Biochemist: The target is a bacterial thioredoxin-like fold domain-containing protein: MEIRVLGPGCPPCDMLMQRTMAVLSELGIRADIRHVTDIAAIADYGVVSTPALIIDGVVKSVGSVPSPDRIAGWLDEATRERGEGED

The starting binder is a nanobody: QVQLQESGGGLVQAGGSLRLSCAASGTISSLNLMGWYRQAPGKERELVAGITSNGITAYADSVKGRFTISRDNAKNTVYLQMNSLKPEDTAVYYCAVKLFGRRAYTPDDEYWGQGTQVTVSS

Predicted complex (target, then binder):
Amino acid sequence: MEIRVLGPGCPPCDMLMQRTMAVLSELGIRADIRHVTDIAAIADYGVVSTPALIIDGVVKSVGSVPSPDRIAGWLDEATRERGEGED
Amino acid sequence: QVQLQESGGGLVQAGGSLRLSCAASGTISSLNLMGWYRQAPGKERELVAGITSNGITAYADSVKGRFTISRDNAKNTVYLQMNSLKPEDTAVYYCAVKLFGRRAYTPDDEYWGQGTQVTVSS
């Protein structure tokens, strides 16, 4: 599972990163998590605001820090989908 | 009441390597996040790498492939192996420990080291 948090190192971006890591840890889900802070790289994703959460290349949220329950739902969905597409 | 002991910074030539260590003592919750942030002069502090108590890792995109975070839960110690260092990695590196309460996804307590200077000369 690939996760990207986009944002230029602001407090909301850090909160999104921490919350996502905590939810992953609680669910026992492994992921490749990166924080993308470079403005040009962020622009390449085409998002209209930050922080942004991207799971397996799909934008889930922009401009806010989603609740833990919303994040957990997206991670559970991605885990089920990867079972079909993994290897 | 967590105390942090940082070590391993210094001056290194571009392309070189350093290994940072941070040992935490005190009462630590079962769900926690340990790692490093860095701050260069005139810039915002940024996450470099983090690792949760059960091994979930995250990296700044700028350091992925060059830096590796690991932890020894028996010693409550986190390590950052920094390879292929560049002058832009020059910053003060702060060890951080963030404790999560039950189901709380914001840290209940945050603890920060004093910071260690990493200087990469060209």
């Amino acid at each position: 599972m690939e996760i990207r948090v986009l944002g230029p190192g602001c407090p909301p971006c850090d909160m999104l990163m921490q919350r996502t890591m905590a939810v992953l840890s609680e669910l026992g889900i492994r992921a490749d998590i990166r924080h993308v802070t470079d403005i040009a790289a962020i622009a390449d994703y085409g998002v209209v605001s930050t922080p942004a959460l991207i799971i397996d290349g799909v934008v889930k949220s922009v401009g806010s820090v989603p609740s833990p329950d919303r994040i957990a739902g997206w991670l559970d969905e991605a885990t089920r989908e990867r079972g079909e597409g993994e290897d | 009441q967590v105390q942090l002991q940082e070590s391993g910074g210094g001056l290194v030539q571009a392309g070189g390597s350093l290994r940072l260590s941070c040992a935490a003592s005190g009462t630590i919750s079962s769900l926690n996040l340990m790692g490093w942030y860095r701050q260069a002069p005139g810039k915002e502090r940024e996450l470099v790498a983090g690792i949760t108590s059960n091994g979930i890792t995250a990296y700044a995109d700028s350091v992925k492939g060059r830096f590796t975070i690991s932890r020894d839960n028996a010693k409550n110690t986190v390590y950052l192996q920094m390879n292929s260092l560049k002058p832009e990695d020059t910053a003060v590196y702060y060890c951080a420990v963030k404790l999560f309460g039950r189901r709380a996804y914001t840290p209940d307590d945050e603890y920060w080291g004093q910071g260690t200077q990493v200087t990469v000369s060209s």

How does it sit?

Structural biologist: Its CDR loops cover the target helix running from Asp14 to Glu26. Alongside, binder Tyr59 and Asp61 form backbone hydrogen bonds with the target strand carrying Ile33 and His35, and Asp61 makes a salt bridge with target Arg34. All structures and binding effects here are predicted, not measured.

Biochemist: Describe the binding consequence of the Ala104Val variant.

Structural biologist: None, as predicted. Neither side chain at this CDR3 position holds a steady contact with the target. The starting design remains our template, the best so far.

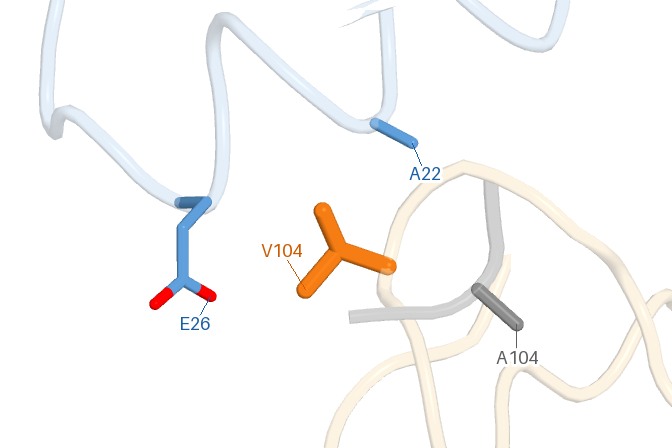
Ala104Val near target Ala22 and Glu26, with the old side chain gray, the new one orange and target residues blue. In every panel, a dashed line is a polar contact in that particular model; the text goes by what most predictions agree on, which may be fewer bonds.

Biochemist: Predict the consequence of Tyr59Pro for target engagement.

Structural biologist: Much weaker engagement is expected, with no reliable placement of the binder. In CDR2, Tyr59 pairs its backbone with target Ile33 and His35. Proline lacks an amide hydrogen and restricts the backbone, which probably breaks that pairing.

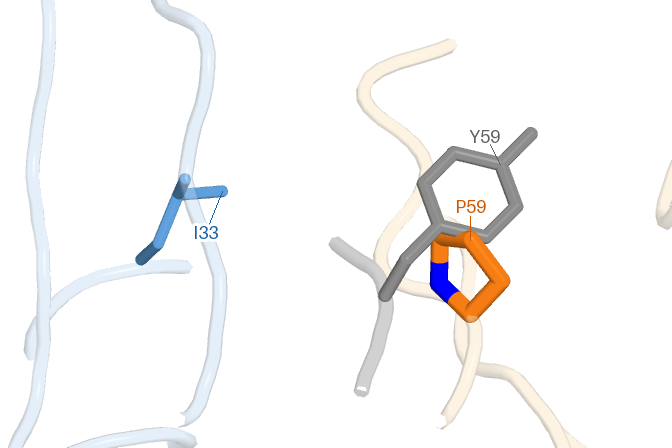
Tyr59Pro beside target Ile33.

Biochemist: How does Thr52Ile look for binding?

Structural biologist: Poor; predicted binding deteriorates sharply, and the pose becomes uncertain. Thr52 in CDR2 rests against target Met21 and Ser25. Isoleucine adds bulk and removes a hydroxyl, and either could spoil a close fit.

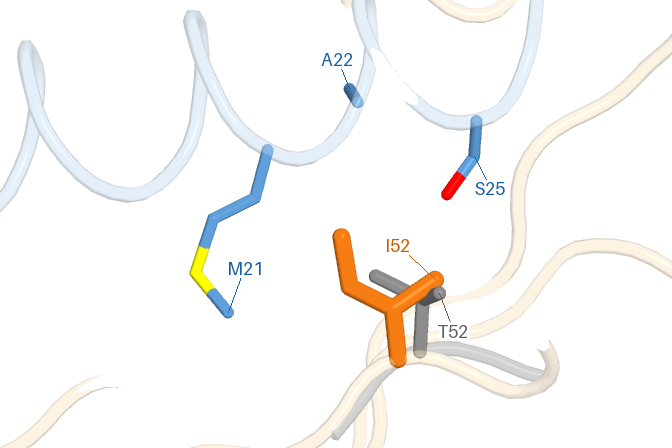
Thr52Ile with target Met21, Ala22 and Ser25.

Biochemist: What comes of combining Thr57Ile, Tyr105Glu and Thr106Ser?

Structural biologist: Improvement, by prediction, so this becomes the template. In CDR3, Tyr105 lay against target Ala22, Val23, Glu26 and Pro68. Glu105 keeps the Pro68 contact and makes a backbone hydrogen bond to target Arg19, whose positive charge may suit it. Binder Ser106 meets target Met15, while CDR2 position 57 stays peripheral. This variant alone cannot apportion the credit.

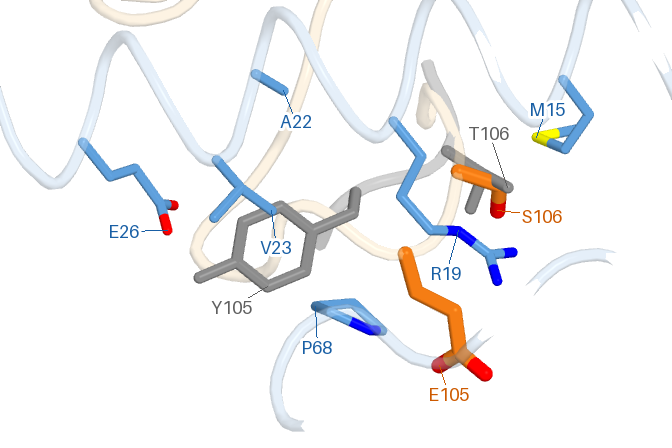
Tyr105Glu and Thr106Ser with target Met15, Arg19, Glu26 and Pro68.

Biochemist: What should Lys98Gln do to engagement?

Structural biologist: Stronger engagement is predicted, and the substitution joins the template. This CDR3 residue gives up a salt bridge with target Asp14 and a hydrogen bond to target Gln18, though it still leans on the latter. Framework Tyr37 switches its hydrogen bond from Asp14 to Gln18. Perhaps a neutral amide costs less to bury than a charge.

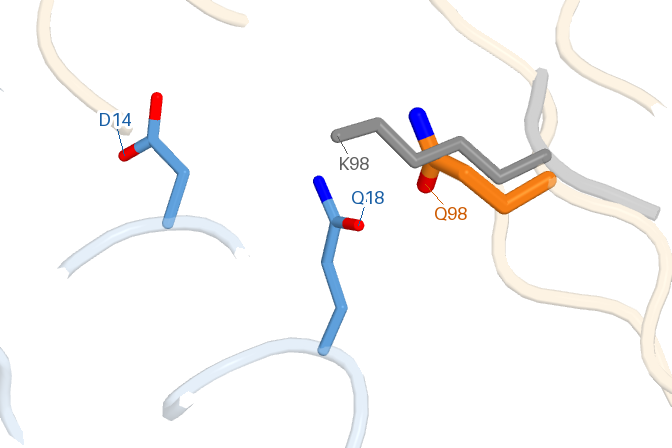
Lys98Gln with target Asp14 and Gln18.

Biochemist: How does Asn54Lys look?

Structural biologist: Promising: modelled binding improves, and the template takes it up. Asn54 in CDR2 hydrogen-bonded to target Ser25, whereas lysine simply lies against it. Binder Thr52 now hydrogen-bonds to that serine, and binder Ile56 reaches target Met21, so the gain may come from neighbors settling differently.

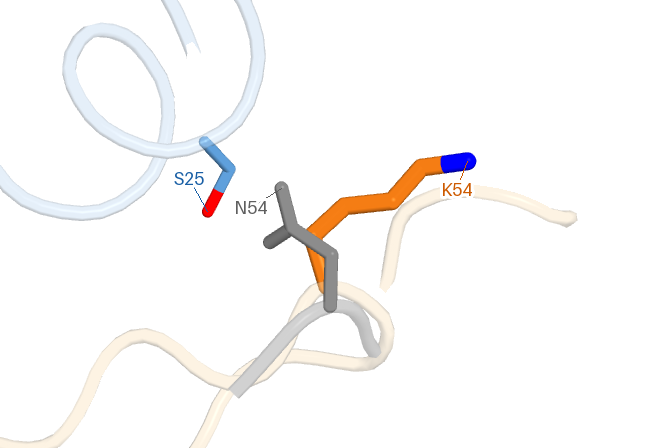
Asn54Lys beside target Ser25.

Biochemist: Give me a verdict on Ile57Thr, Ala104Tyr and Pro107Ser together.

Structural biologist: Decline, in computed binding. Binder Tyr104 reaches target Val23, Glu26 and Pro68, but neighboring Glu105 loses its hold on target Arg19 and Pro68. In CDR3, Ser107 also drops proline's contact with target Met15, while position 57 remains marginal. Either loss could matter.

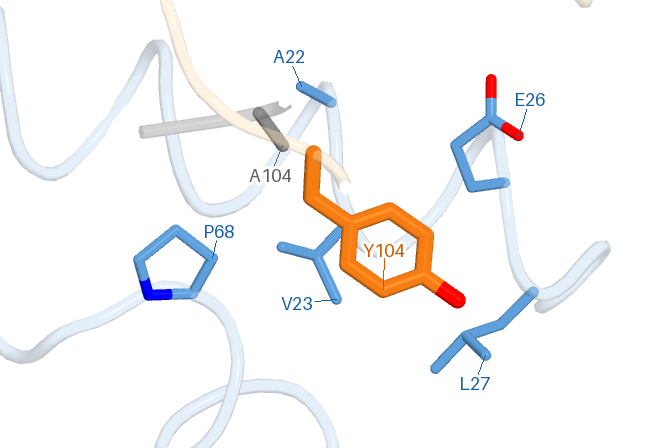
Ala104Tyr with target Ala22, Val23, Glu26 and Pro68.

Biochemist: Predict the consequence of Ala104Met.

Structural biologist: No real change in engagement is expected, so the template keeps alanine. Methionine retains the contacts with target Ala22 and Val23 and extends to Glu26 and Pro68. The cost of ordering a flexible side chain may offset the extra packing.

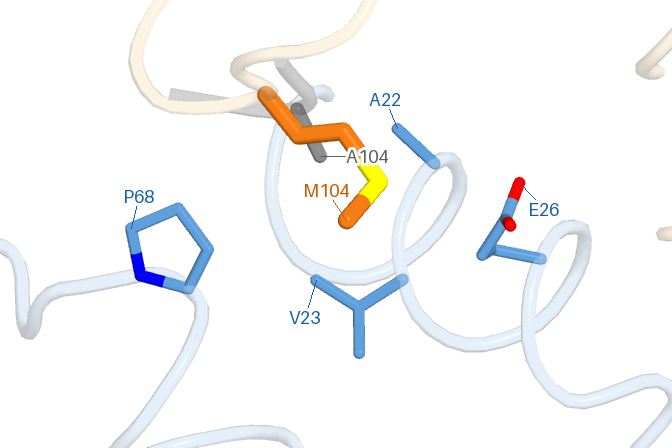
Ala104Met with target Ala22, Val23, Glu26 and Pro68.

Biochemist: How does Thr52Asn look for binding?

Structural biologist: Poor; predicted binding falls steeply. Asparagine still hydrogen-bonds to target Ser25 and adds a bond to the backbone of target Met21, but loses threonine's packing against that methionine. Since isoleucine also fares badly, the site seems to need threonine's combination of compact shape and polarity.

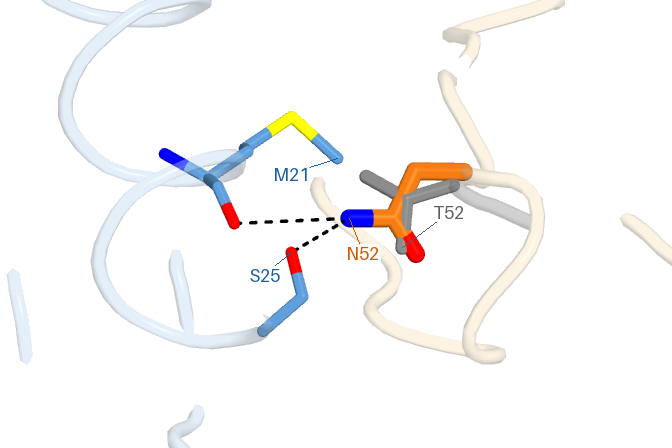
Thr52Asn with target Met21 and Ser25.

Biochemist: Sum up the binding consequence of Ala58Val.

Structural biologist: A large predicted decline, leaving no trustworthy pose. Ala58 in CDR2 nestles among target Met17, Met21 and Ile33. Valine suits that nonpolar chemistry, but there is probably no room for its branches.

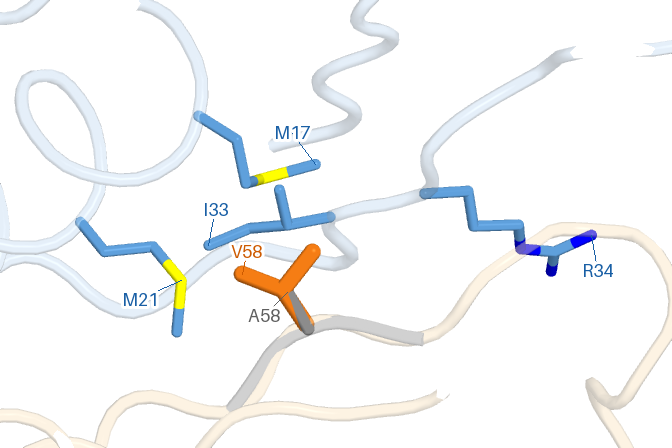
Ala58Val laid onto the template's pose, with target Met17, Met21, Ile33 and Arg34.

Biochemist: What do you predict for Gly50Trp?

Structural biologist: Far weaker computed engagement, without a dependable bound arrangement. Gly50 in CDR2 only grazes target Met21. That need not mean there is a cavity to fill, and a bulky indole probably holds the surfaces apart.

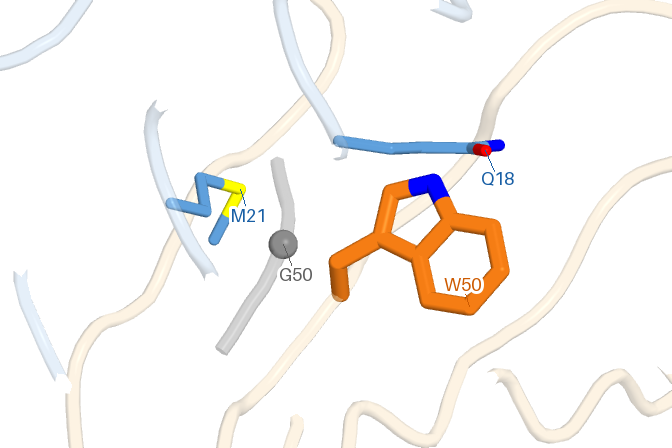
Gly50Trp with target Gln18 and Met21.

Biochemist: How do Leu31Pro, Leu33Asn and Ile57His look together?

Structural biologist: Poor; expected binding deteriorates greatly, and no convincing complex emerges. In CDR1, Leu31 covered target Ala22 and Glu26, and Leu33 covered target Gln18 and Met21, while binder Ile57 made little contact. Losing the leucines' packing is a plausible cause, though the substitutions cannot be separated.

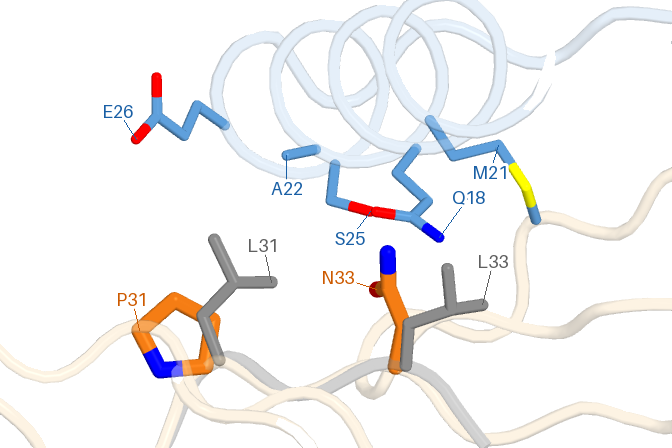
Leu33Asn and Leu31Pro laid onto the template's pose, with target Gln18, Met21, Ala22 and Glu26.

Biochemist: Briefly, what follows from Ala58Val, Phe100Ser and Glu105Ile?

Structural biologist: A steep predicted decline, with the binder's placement unresolved. Valine at 58 is damaging enough alone, so the others are hard to judge. They remove a CDR3 ring that lay against target Gln18 and Ala22, and the glutamate beside target Arg19.

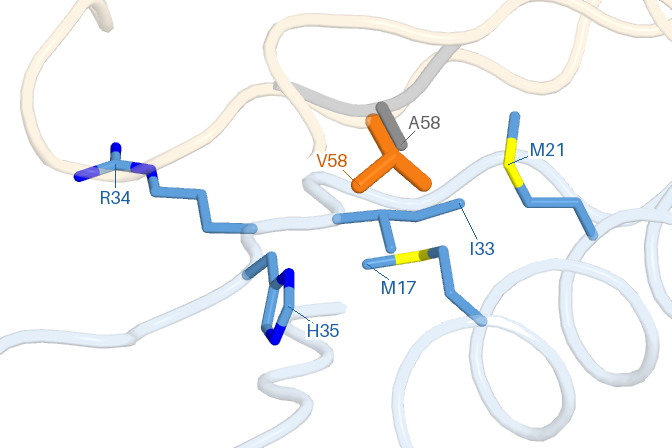
Ala58Val in this variant, laid onto the template's pose, with target Met17, Met21, Ile33 and His35.

Biochemist: Predict the consequence of Leu31Arg for target engagement.

Structural biologist: Probably no change in modelled engagement, and the template stands. Arginine forms a salt bridge with target Glu26 but gives up leucine's contact with target Ala22. These may cancel, and surface salt bridges often gain little because water competes for both charges.

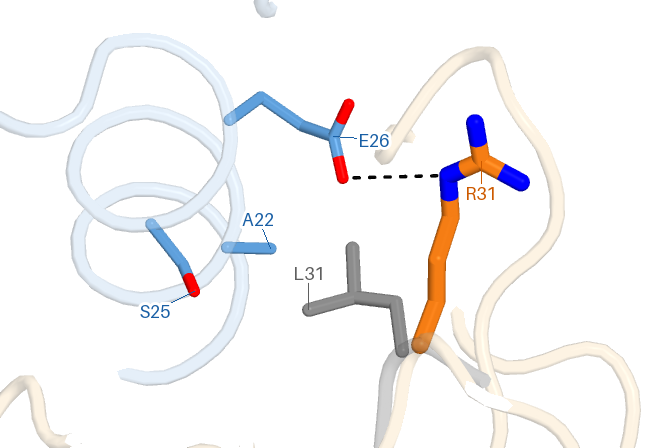
Leu31Arg with target Ala22, Ser25 and Glu26.

Biochemist: How does Glu105Tyr look?

Structural biologist: Poor; predicted binding deteriorates. The restored tyrosine touches target Arg19, Ala22, Val23 and Pro68 and hydrogen-bonds to Glu26, yet the backbone bond to Arg19 disappears. This reversal isolates glutamate as useful in the present template, perhaps through that bond or its complementary charge.

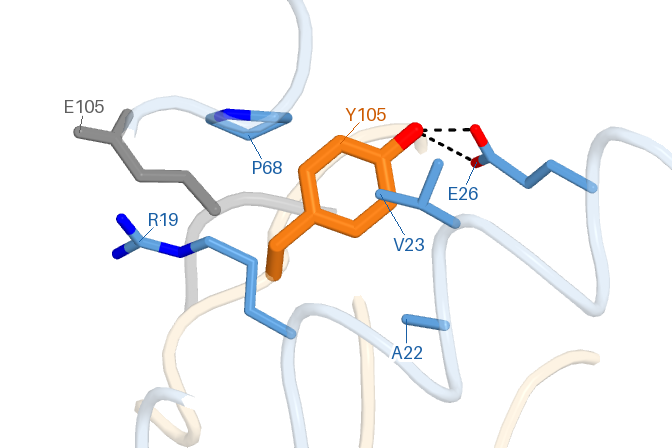
Glu105Tyr with target Arg19, Ala22, Val23, Glu26 and Pro68.

Biochemist: Describe Ile57Phe, Tyr59Arg and Glu110Pro together.

Structural biologist: Decline, and the predicted drop is large. Binder Arg59 keeps the backbone pairing with target Ile33 and His35, while position 57 and CDR3 position 110 still only brush the target. Binder Glu105 loses its bond to target Arg19, and binder Ser106 leaves target Met15. Proline may reshape CDR3, but the contacts do not fully explain so large an effect.

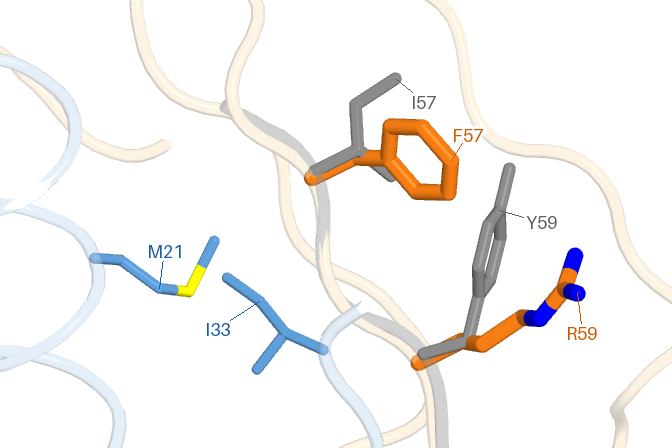
Tyr59Arg and Ile57Phe with target Met21 and Ile33.

Biochemist: Which design comes out best overall?

Structural biologist: The template carrying Asn54Lys, Thr57Ile, Lys98Gln, Tyr105Glu and Thr106Ser. It has a confidently modelled interface and is predicted to bind far better than the starting design. Its sequence is: QVQLQESGGGLVQAGGSLRLSCAASGTISSLNLMGWYRQAPGKERELVAGITSKGIIAYADSVKGRFTISRDNAKNTVYLQMNSLKPEDTAVYYCAVQLFGRRAESPDDEYWGQGTQVTVSS

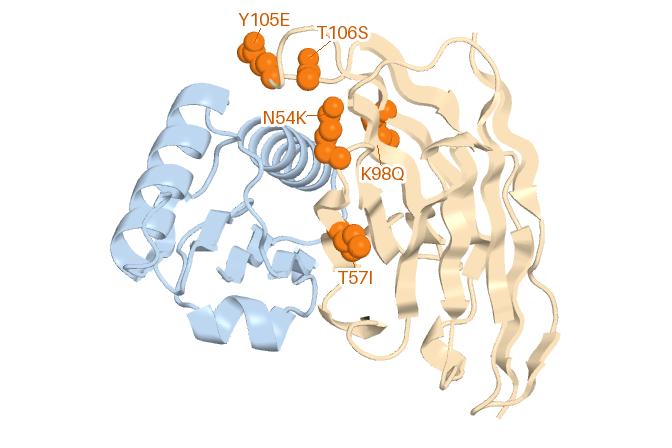
The final complex, with the target pale blue, the binder pale orange and side chains that differ from the start as orange spheres.

Biochemist: So what does this target want from a binder?

Structural biologist: The predictions favor a close fit around target Met21, with small binder residues at Gly50 and Ala58, and Thr52 supplying both packing and a hydrogen bond to target Ser25. Binder Leu33, Leu47, Ile56 and Phe100 provide nonpolar cover along the helix, although none is varied alone. The binder's backbone at 59 and 61 should stay able to pair with the target strand.

Around that core, they favor neutral Gln98 against target Gln18, Lys54 over target Ser25, and acidic Glu105 near target Arg19. Binder position 31 accepts leucine or arginine, and 104 accepts alanine, valine or methionine, with no clear gain from switching. They argue against bulk at 50 or 58, proline at 59, and isoleucine or asparagine at 52. Extra contacts at the rim do not by themselves improve predicted binding.